Client: The target is adenosylmethionine decarboxylase from Hyphomicrobiales: MNNARFLTDSRRIIKALRQASKDAHANLLAVHHHIFTPDGGVTAFALLAESHISIHTWPESSYAALDIFMCGACDPLACLPALTSALLPSRLVITRVMRGIASCEALALASD

The starting binder is: QIEIQINYSFFKPYLDGKDESFYKEFKELGDDKVTAKFYYDENNILTYEFDIKENGWKAFLEILKKELQ

Structure prediction before any mutation:
Amino acid sequence: MNNARFLTDSRRIIKALRQASKDAHANLLAVHHHIFTPDGGVTAFALLAESHISIHTWPESSYAALDIFMCGACDPLACLPALTSALLPSRLVITRVMRGIASCEALALASD
Amino acid sequence: QIEIQINYSFFKPYLDGKDESFYKEFKELGDDKVTAKFYYDENNILTYEFDIKENGWKAFLEILKKELQ
Repeated sequence: MNNARFLTDSRRIIKALRQASKDAHANLLAVHHHIFTPDGGVTAFALLAESHISIHTWPESSYAALDIFMCGACDPLACLPALTSALLPSRLVITRVMRGIASCEALALASD
Repeated sequence: QIEIQINYSFFKPYLDGKDESFYKEFKELGDDKVTAKFYYDENNILTYEFDIKENGWKAFLEILKKELQ
């Protein structure tokens, strides 16, 4: 199977964004995409109520970068099955970055 | 072959404790299907790495869906 064709398949990518949002129990507000010349790389962005998911593909390098930002009760790891099924990577690297932990705790304590 | 790097972050604290369970069953599949690593990278950022063989994809996805529900 030629999996590189999935990196230029914007409809498949958008479908995966919608399903990932659903799987994470996120409130999907909008999905936008753009297809770049000459290699057909796709940038797609799912706007969620307090969150987002972005995908950037580089078919010429057989590479995709995904950013999953979730707040509240949403589970960002729940996005992975739909997104990995859409792209079928041979190598998957997941980096967890905690943002605003001190700020979130201060905001929660101070949010009156 | 397709290499995907997924970065994720959240604004509010996320529940810990899923890190160990998240990757434990992947390691039990054996390296002939999926090689799984869990570590802090050179910038001290928590990183999961999966090298997924063609014959390991079905099992990988089944575990992934199970562990993240």

How does it sit?

Consultant: It has no reliably predicted position on the target. All the structures and binding outcomes here are computed, not measured. Each variant is compared with the working design, meaning the best one so far.

Client: Is Ile52→Pro a gain or a loss for binding?

Consultant: A predicted loss. Neither version docks convincingly, so contacts can't explain it. Proline lacks a backbone NH and may disturb the binder's third strand.

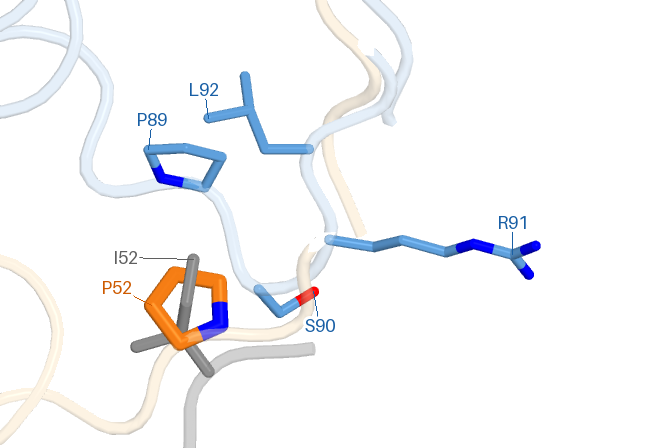
Ile52→Pro near target Ser90, Arg91 and Leu92, with the old side chain gray, the new one orange and target residues blue. Throughout, dashed lines are the polar contacts of just the one model drawn; the text follows the consensus of the predictions, so the two can differ.

Client: Rank Gln1→Lys, Ile6→Val and Lys12→Arg together against the working design.

Consultant: They look equivalent in the predictions. These mutations to the first strand and two loops leave the binder unplaced, so we keep the starting sequence.

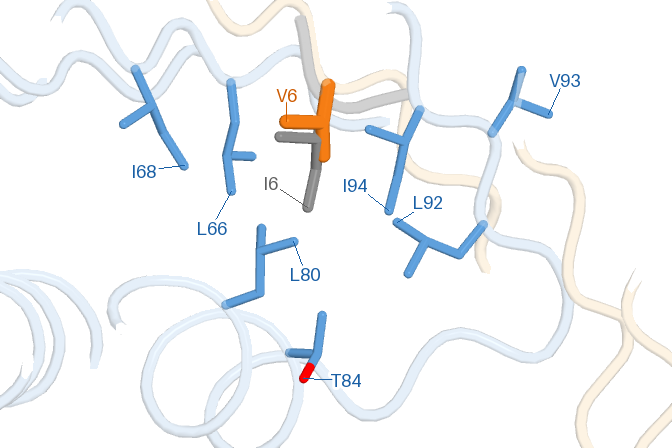
Ile6→Val with target Leu66, Ile68, Leu80 and Leu92.

Client: Would Glu3→Gly with Phe50→His be a step backward?

Consultant: Yes, predicted binding worsens, still without a dependable pose. Glycine may loosen the first strand, and histidine makes the third more polar, but their effects can't be separated.

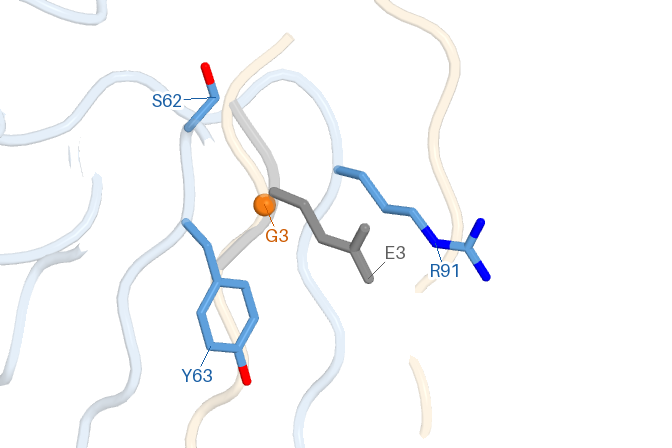
Glu3→Gly with target Ser62, Tyr63 and Arg91.

Client: Do Ile2→Arg, Ile4→Val and Leu68→Phe add up to a gain or a loss?

Consultant: A computed loss. The first two sit in the first strand and the other in the second helix, but there are no trustworthy contacts to interpret.

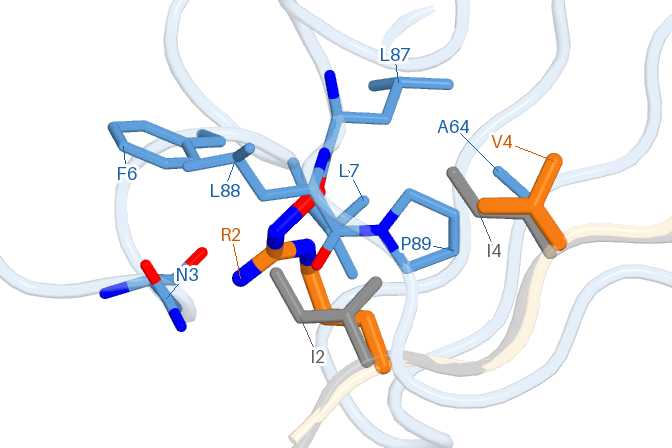
Ile2→Arg and Ile4→Val with target Asn3, Leu7, Ala64 and Pro89.

Client: Which binds more strongly, Tyr48→Leu or the working design?

Consultant: Neither, by prediction. With either side chain at this third-strand position the placement is uncertain, and Tyr48 stays.

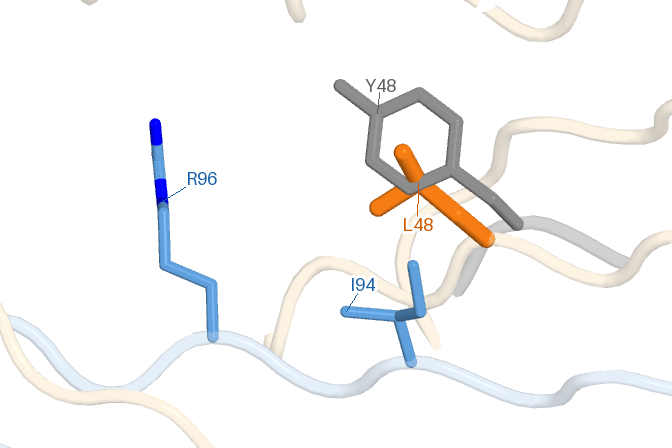
Tyr48→Leu with target Ile94 and Arg96.

Client: Would Ile4→Leu set the binder back?

Consultant: No, it is a large predicted step forward and becomes the working design. The binder now docks clearly. Leu4 nestles against target Ala64, Leu87, Pro89 and Leu92, while its backbone hydrogen-bonds to target Arg91 and Val93. Leucine branches farther from the backbone than isoleucine, which probably suits this hydrophobic pocket.

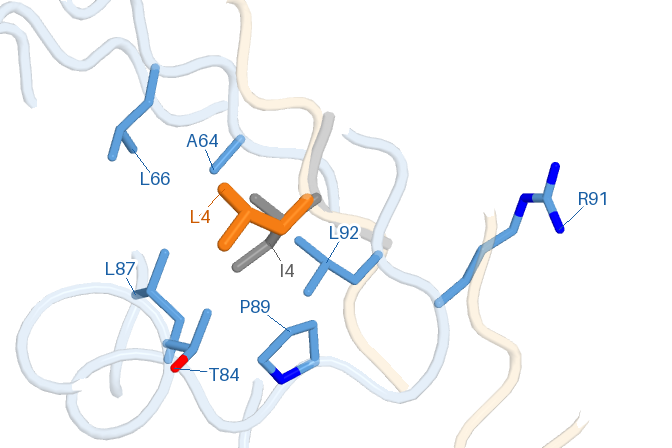
Ile4→Leu with target Ala64, Leu87, Pro89 and Leu92.

Client: Is Ile6→Thr with Gln69→Gly a gain or a loss?

Consultant: A heavy predicted loss, and the clear pose disappears. Ile6 lies among target Leu66, Ile68, Leu80 and Leu92, whereas Gln69 has no consistent contact. I suspect the smaller, polar threonine in those oily surroundings, though the pair doesn't isolate it.

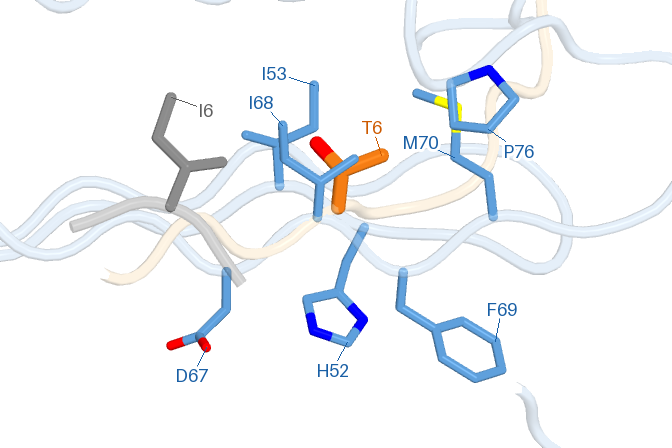
Ile6→Thr, with the variant laid onto the earlier design's pose, near target Asp67, Ile68 and Phe69.

Client: How does Phe22→Ala, Glu54→Leu and Leu64→Phe rank against the working design?

Consultant: The working design is predicted to bind more strongly. Ala22 gives up a faint touch on target Leu80 and Ile94, while Leu54 settles against target Met1. Phe64 keeps target Leu80 and Pro81 but loses Thr84, and binder residues 57, 65 and 68 also shed contacts. The bulkier ring may unseat the second helix.

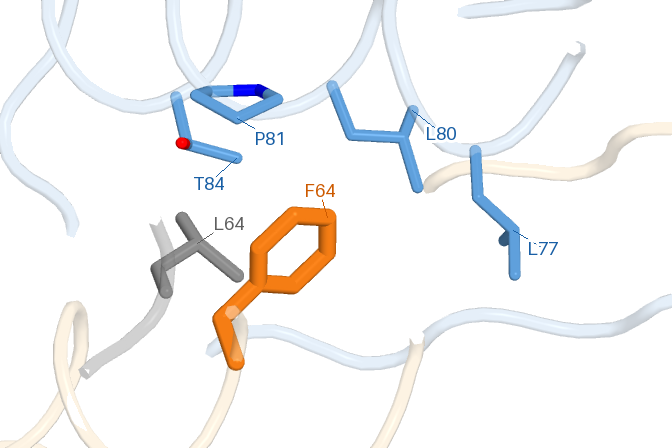
Leu64→Phe with target Leu77, Leu80, Pro81 and Thr84.

Client: Would Phe60→Leu be a step backward?

Consultant: Yes, predicted binding worsens sharply. Phe60 reaches from the second helix to target Leu92, and with leucine the binder has no settled position. The ring may fill space that leucine can't.

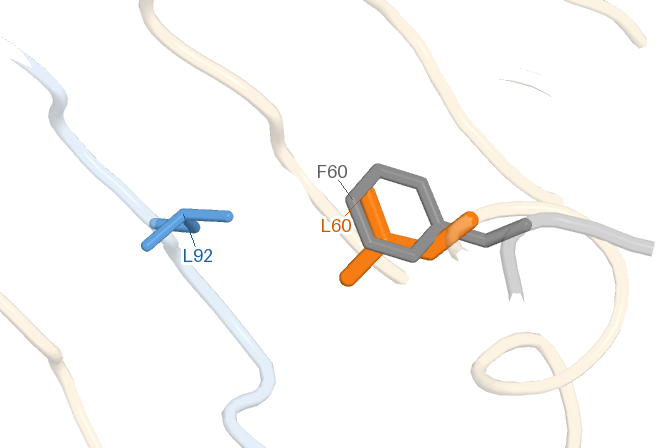
Phe60→Leu with target Leu92.

Client: Gain or loss for Tyr8→Phe, Ser9→Gln and Phe50→Gln?

Consultant: A large computed loss, with docking again uncertain. In the working design, Tyr8 hydrogen-bonds to the backbone of target Pro76, Ser9 pairs with target Ile68 and Met70, and Phe50 rests on target Leu92. The variant removes a hydroxyl, enlarges a small residue and makes a hydrophobic one polar, so the cause is unresolved.

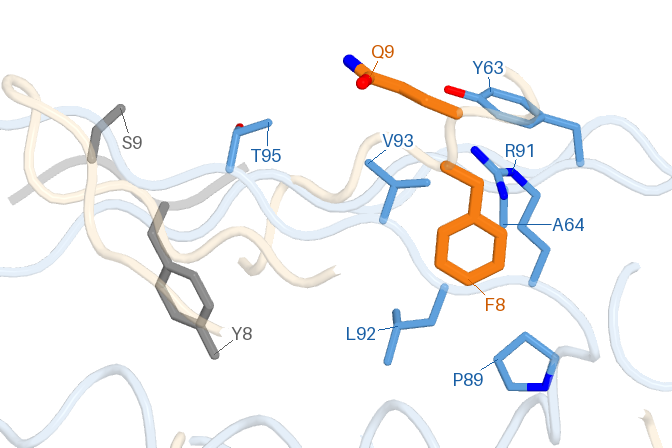
Tyr8→Phe and Ser9→Gln, with the variant laid onto the earlier design's pose, near target Tyr63, Arg91 and Val93.

Client: Rank Leu15→Asn, Asp19→Glu and Trp57→Ile against the working design.

Consultant: The variant is predicted to bind more strongly, and all three carry forward. Glu19, in the first helix, forms a salt bridge with target Arg96 that the shorter aspartate lacks. Asn15 drops a marginal contact. Ile57 retains target Leu88 but loses tryptophan's contacts with Thr84 and Pro89. The salt bridge is a plausible reason, but it isn't tested alone.

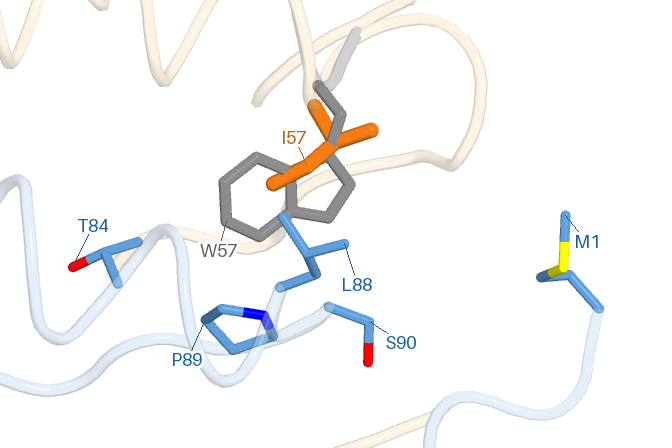
Trp57→Ile with target Thr84, Leu88 and Pro89.

Client: Would Leu4→Ile, Ile6→Val and Phe50→Leu be a step backward?

Consultant: Yes, a big one in the predictions. These residues keep their backbone hydrogen bonds, but Ile4 loses target Ala64, and Val6 trades target Ile68 and Leu92 for Ile94. Leu50 still meets target Leu92, while the second helix loses contacts. Strand pairing apparently needs well-fitting side chains too.

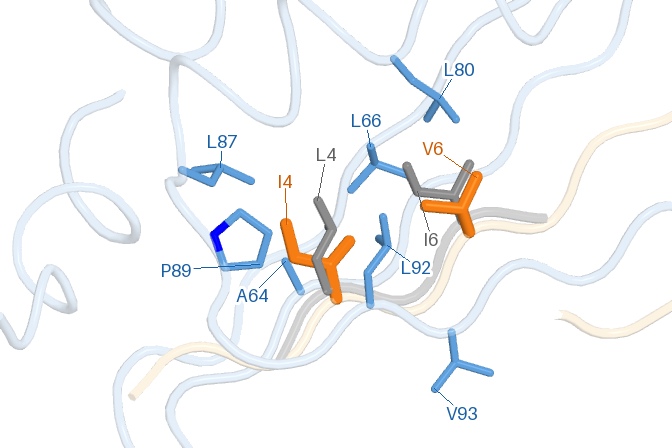
Leu4→Ile and Ile6→Val with target Ala64, Leu66, Leu87 and Leu92.

Client: Is Glu49→His a gain or a loss?

Consultant: A predicted loss. Histidine still lies against target Val93 but lacks glutamate's salt bridge to target Arg91. Binder Glu3 loses its bridge to that arginine too, so negative charge seems useful here.

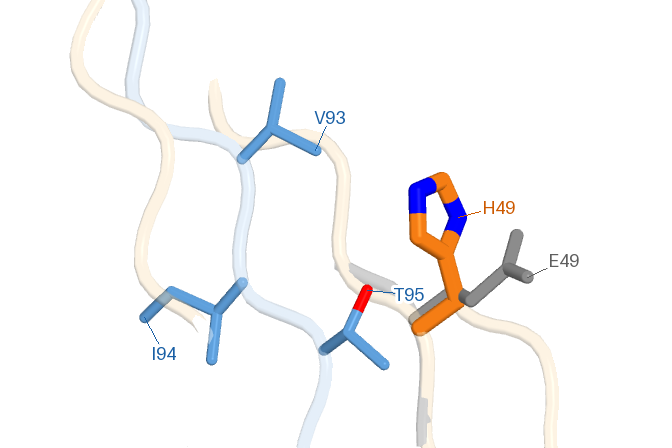
Glu49→His, with the old binder laid onto the new pose, near target Val93, Ile94 and Thr95.

Client: Which binds more strongly, Ile6→Val with Phe50→Met or the working design?

Consultant: The working design, by a wide computed margin. Val6 again loses target Ile68 and Leu92. Met50 leaves target Leu92 and hydrogen-bonds to the backbone of Ile94 instead, suggesting that the third strand slips. Either mutation could be responsible.

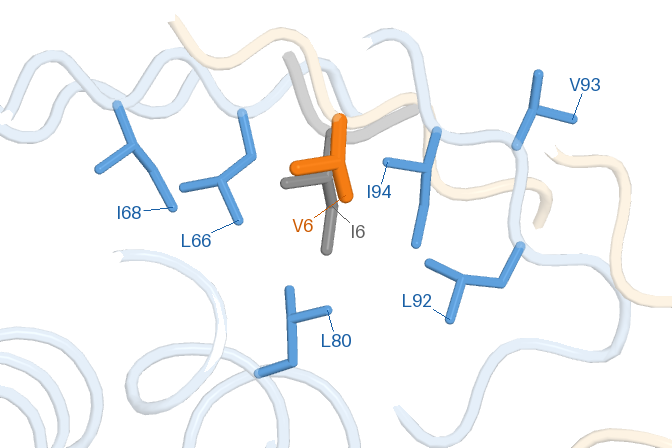
Ile6→Val with target Leu66, Ile68, Leu92 and Ile94.

Client: Would Phe11→Ala, Tyr14→Phe and Phe60→Met set the binder back?

Consultant: Yes, modelled binding weakens. Loop residue 11 only grazes the target either way. Phe14 loses tyrosine's hydrogen bond to target Asp75 and moves from Pro76 to Met98. Met60 keeps target Leu92 and adds Thr84, but neighboring binder Leu61 loses contact. Both the missing hydroxyl and the altered helix packing may contribute.

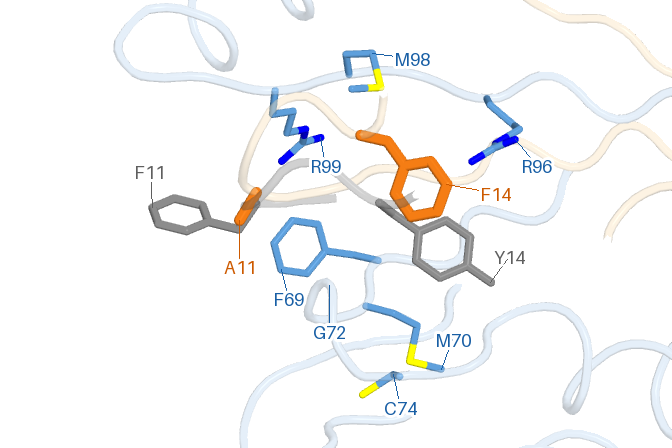
Phe11→Ala and Tyr14→Phe with target Phe69, Met70, Met98 and Arg99.

Client: Is Ile6→Glu a gain or a loss?

Consultant: A severe predicted loss. Glu6 keeps neither isoleucine's hydrophobic contacts nor its backbone bonds to target Val93 and Thr95. The pose shifts, and binder Ile2 leaves the target's N-terminal helix. Burying a charge among these nonpolar residues is probably too costly.

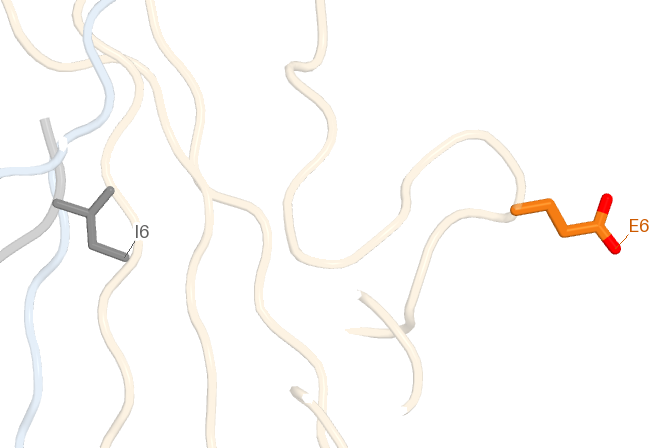
Ile6→Glu, with the old binder laid onto the new pose and no target residue close enough to draw.

Client: Rank Tyr8→Ala against the working design.

Consultant: The variant appears stronger in the predictions and is carried forward. Alanine keeps the backbone bonds to target Thr95 and Val97 and still touches Pro76, but gives up the ring's contacts with Ile68, Leu77, Leu80, Ile94 and Arg96. Binder Tyr48 now reaches target Arg96. The contacts don't readily explain the gain, though the ring may crowd this site.

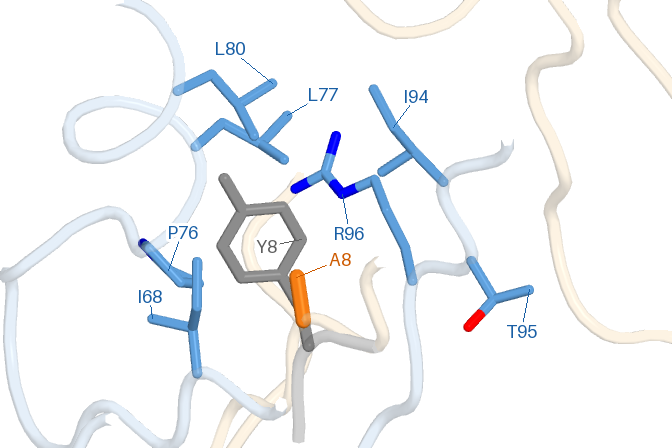
Tyr8→Ala with target Ile68, Pro76, Leu80 and Arg96.

Client: Would Phe10→Ser, Gly17→Glu and Asp51→Glu be a step backward?

Consultant: No, a predicted step forward, and we keep all three. Ser10 preserves backbone pairing with target Val97 and Arg99 but releases Arg96, which binder Glu19 now lies against. Glu51 keeps aspartate's salt bridge to target Arg91 and also leans on that residue. Residue 17 has no lasting contact either way. A better fit around both arginines may explain it, but no single mutation can be credited.

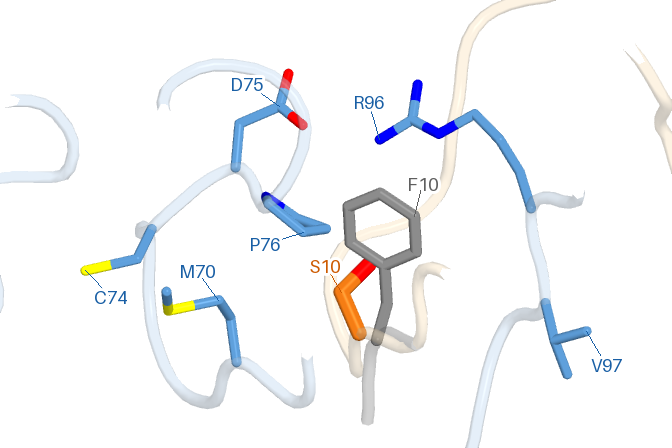
Phe10→Ser with target Pro76, Arg96 and Val97.

Client: Is Gln5→Glu with Ile45→Leu a gain or a loss?

Consultant: A computed gain, so this becomes the working design. Glu5 adds a hydrogen bond to target Tyr63 and loses contact with Val93, while Leu45 keeps target Thr95 but loses Val97. A carboxylate accepts a tyrosine's hydrogen bond well, which may help, though contacts elsewhere change too.

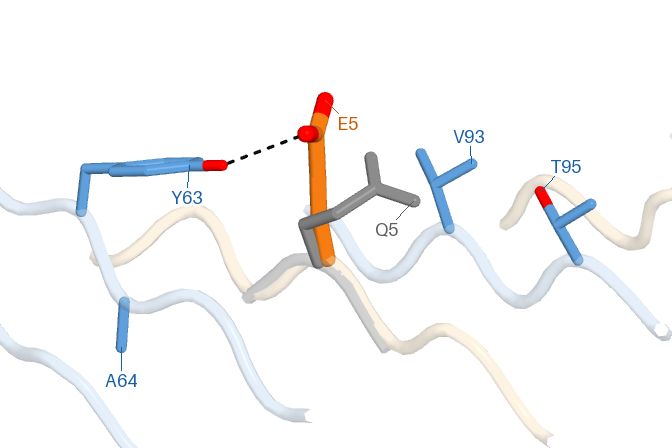
Gln5→Glu with target Tyr63, Ala64, Val93 and Thr95.

Client: Which design comes out best overall?

Consultant: That one, with a confident modelled interface and far better predicted binding than the start: QIELEINASSFKPYNDEKEESFYKEFKELGDDKVTAKFYYDENNLLTYEFEIKENGIKAFLEILKKELQ

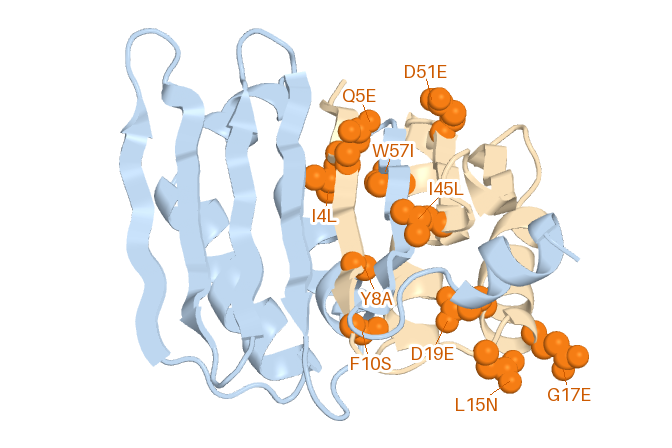
The final complex, with the target pale blue, the binder pale orange and side chains that differ from the start as orange spheres.

Client: What does this target want from a binder?

Consultant: The predictions favor a binder that completes its sheet. Binder residues 2 to 10 pair between target strands Ser62–Met70 and Arg91–Arg99, and the third strand runs along the latter's other edge.

On that framework, they favor leucine at binder position 4 for the pocket around target Ala64 and Leu87, isoleucine at 6 for target Leu66 and Ile68, and phenylalanine at 60 for target Leu92. Phe50 also meets target Leu92, and every variant replacing it fares worse, though always alongside other mutations. Binder leucines 61, 64 and 68 cover the target helix from Leu77 to Ser85.

Near target Pro76, alanine is favored over tyrosine at binder position 8, and serine suffices at 10. Binder glutamates at 3, 49 and 51 pair with target Arg91, at 19 with Arg96, and at 5 with Tyr63, although only Glu49 is tested alone.

The predictions argue against charge at binder position 6, isoleucine at 4, leucine at 60, histidine at 49 and proline at 52. With less certainty, they also disfavor a smaller or polar side chain at 6.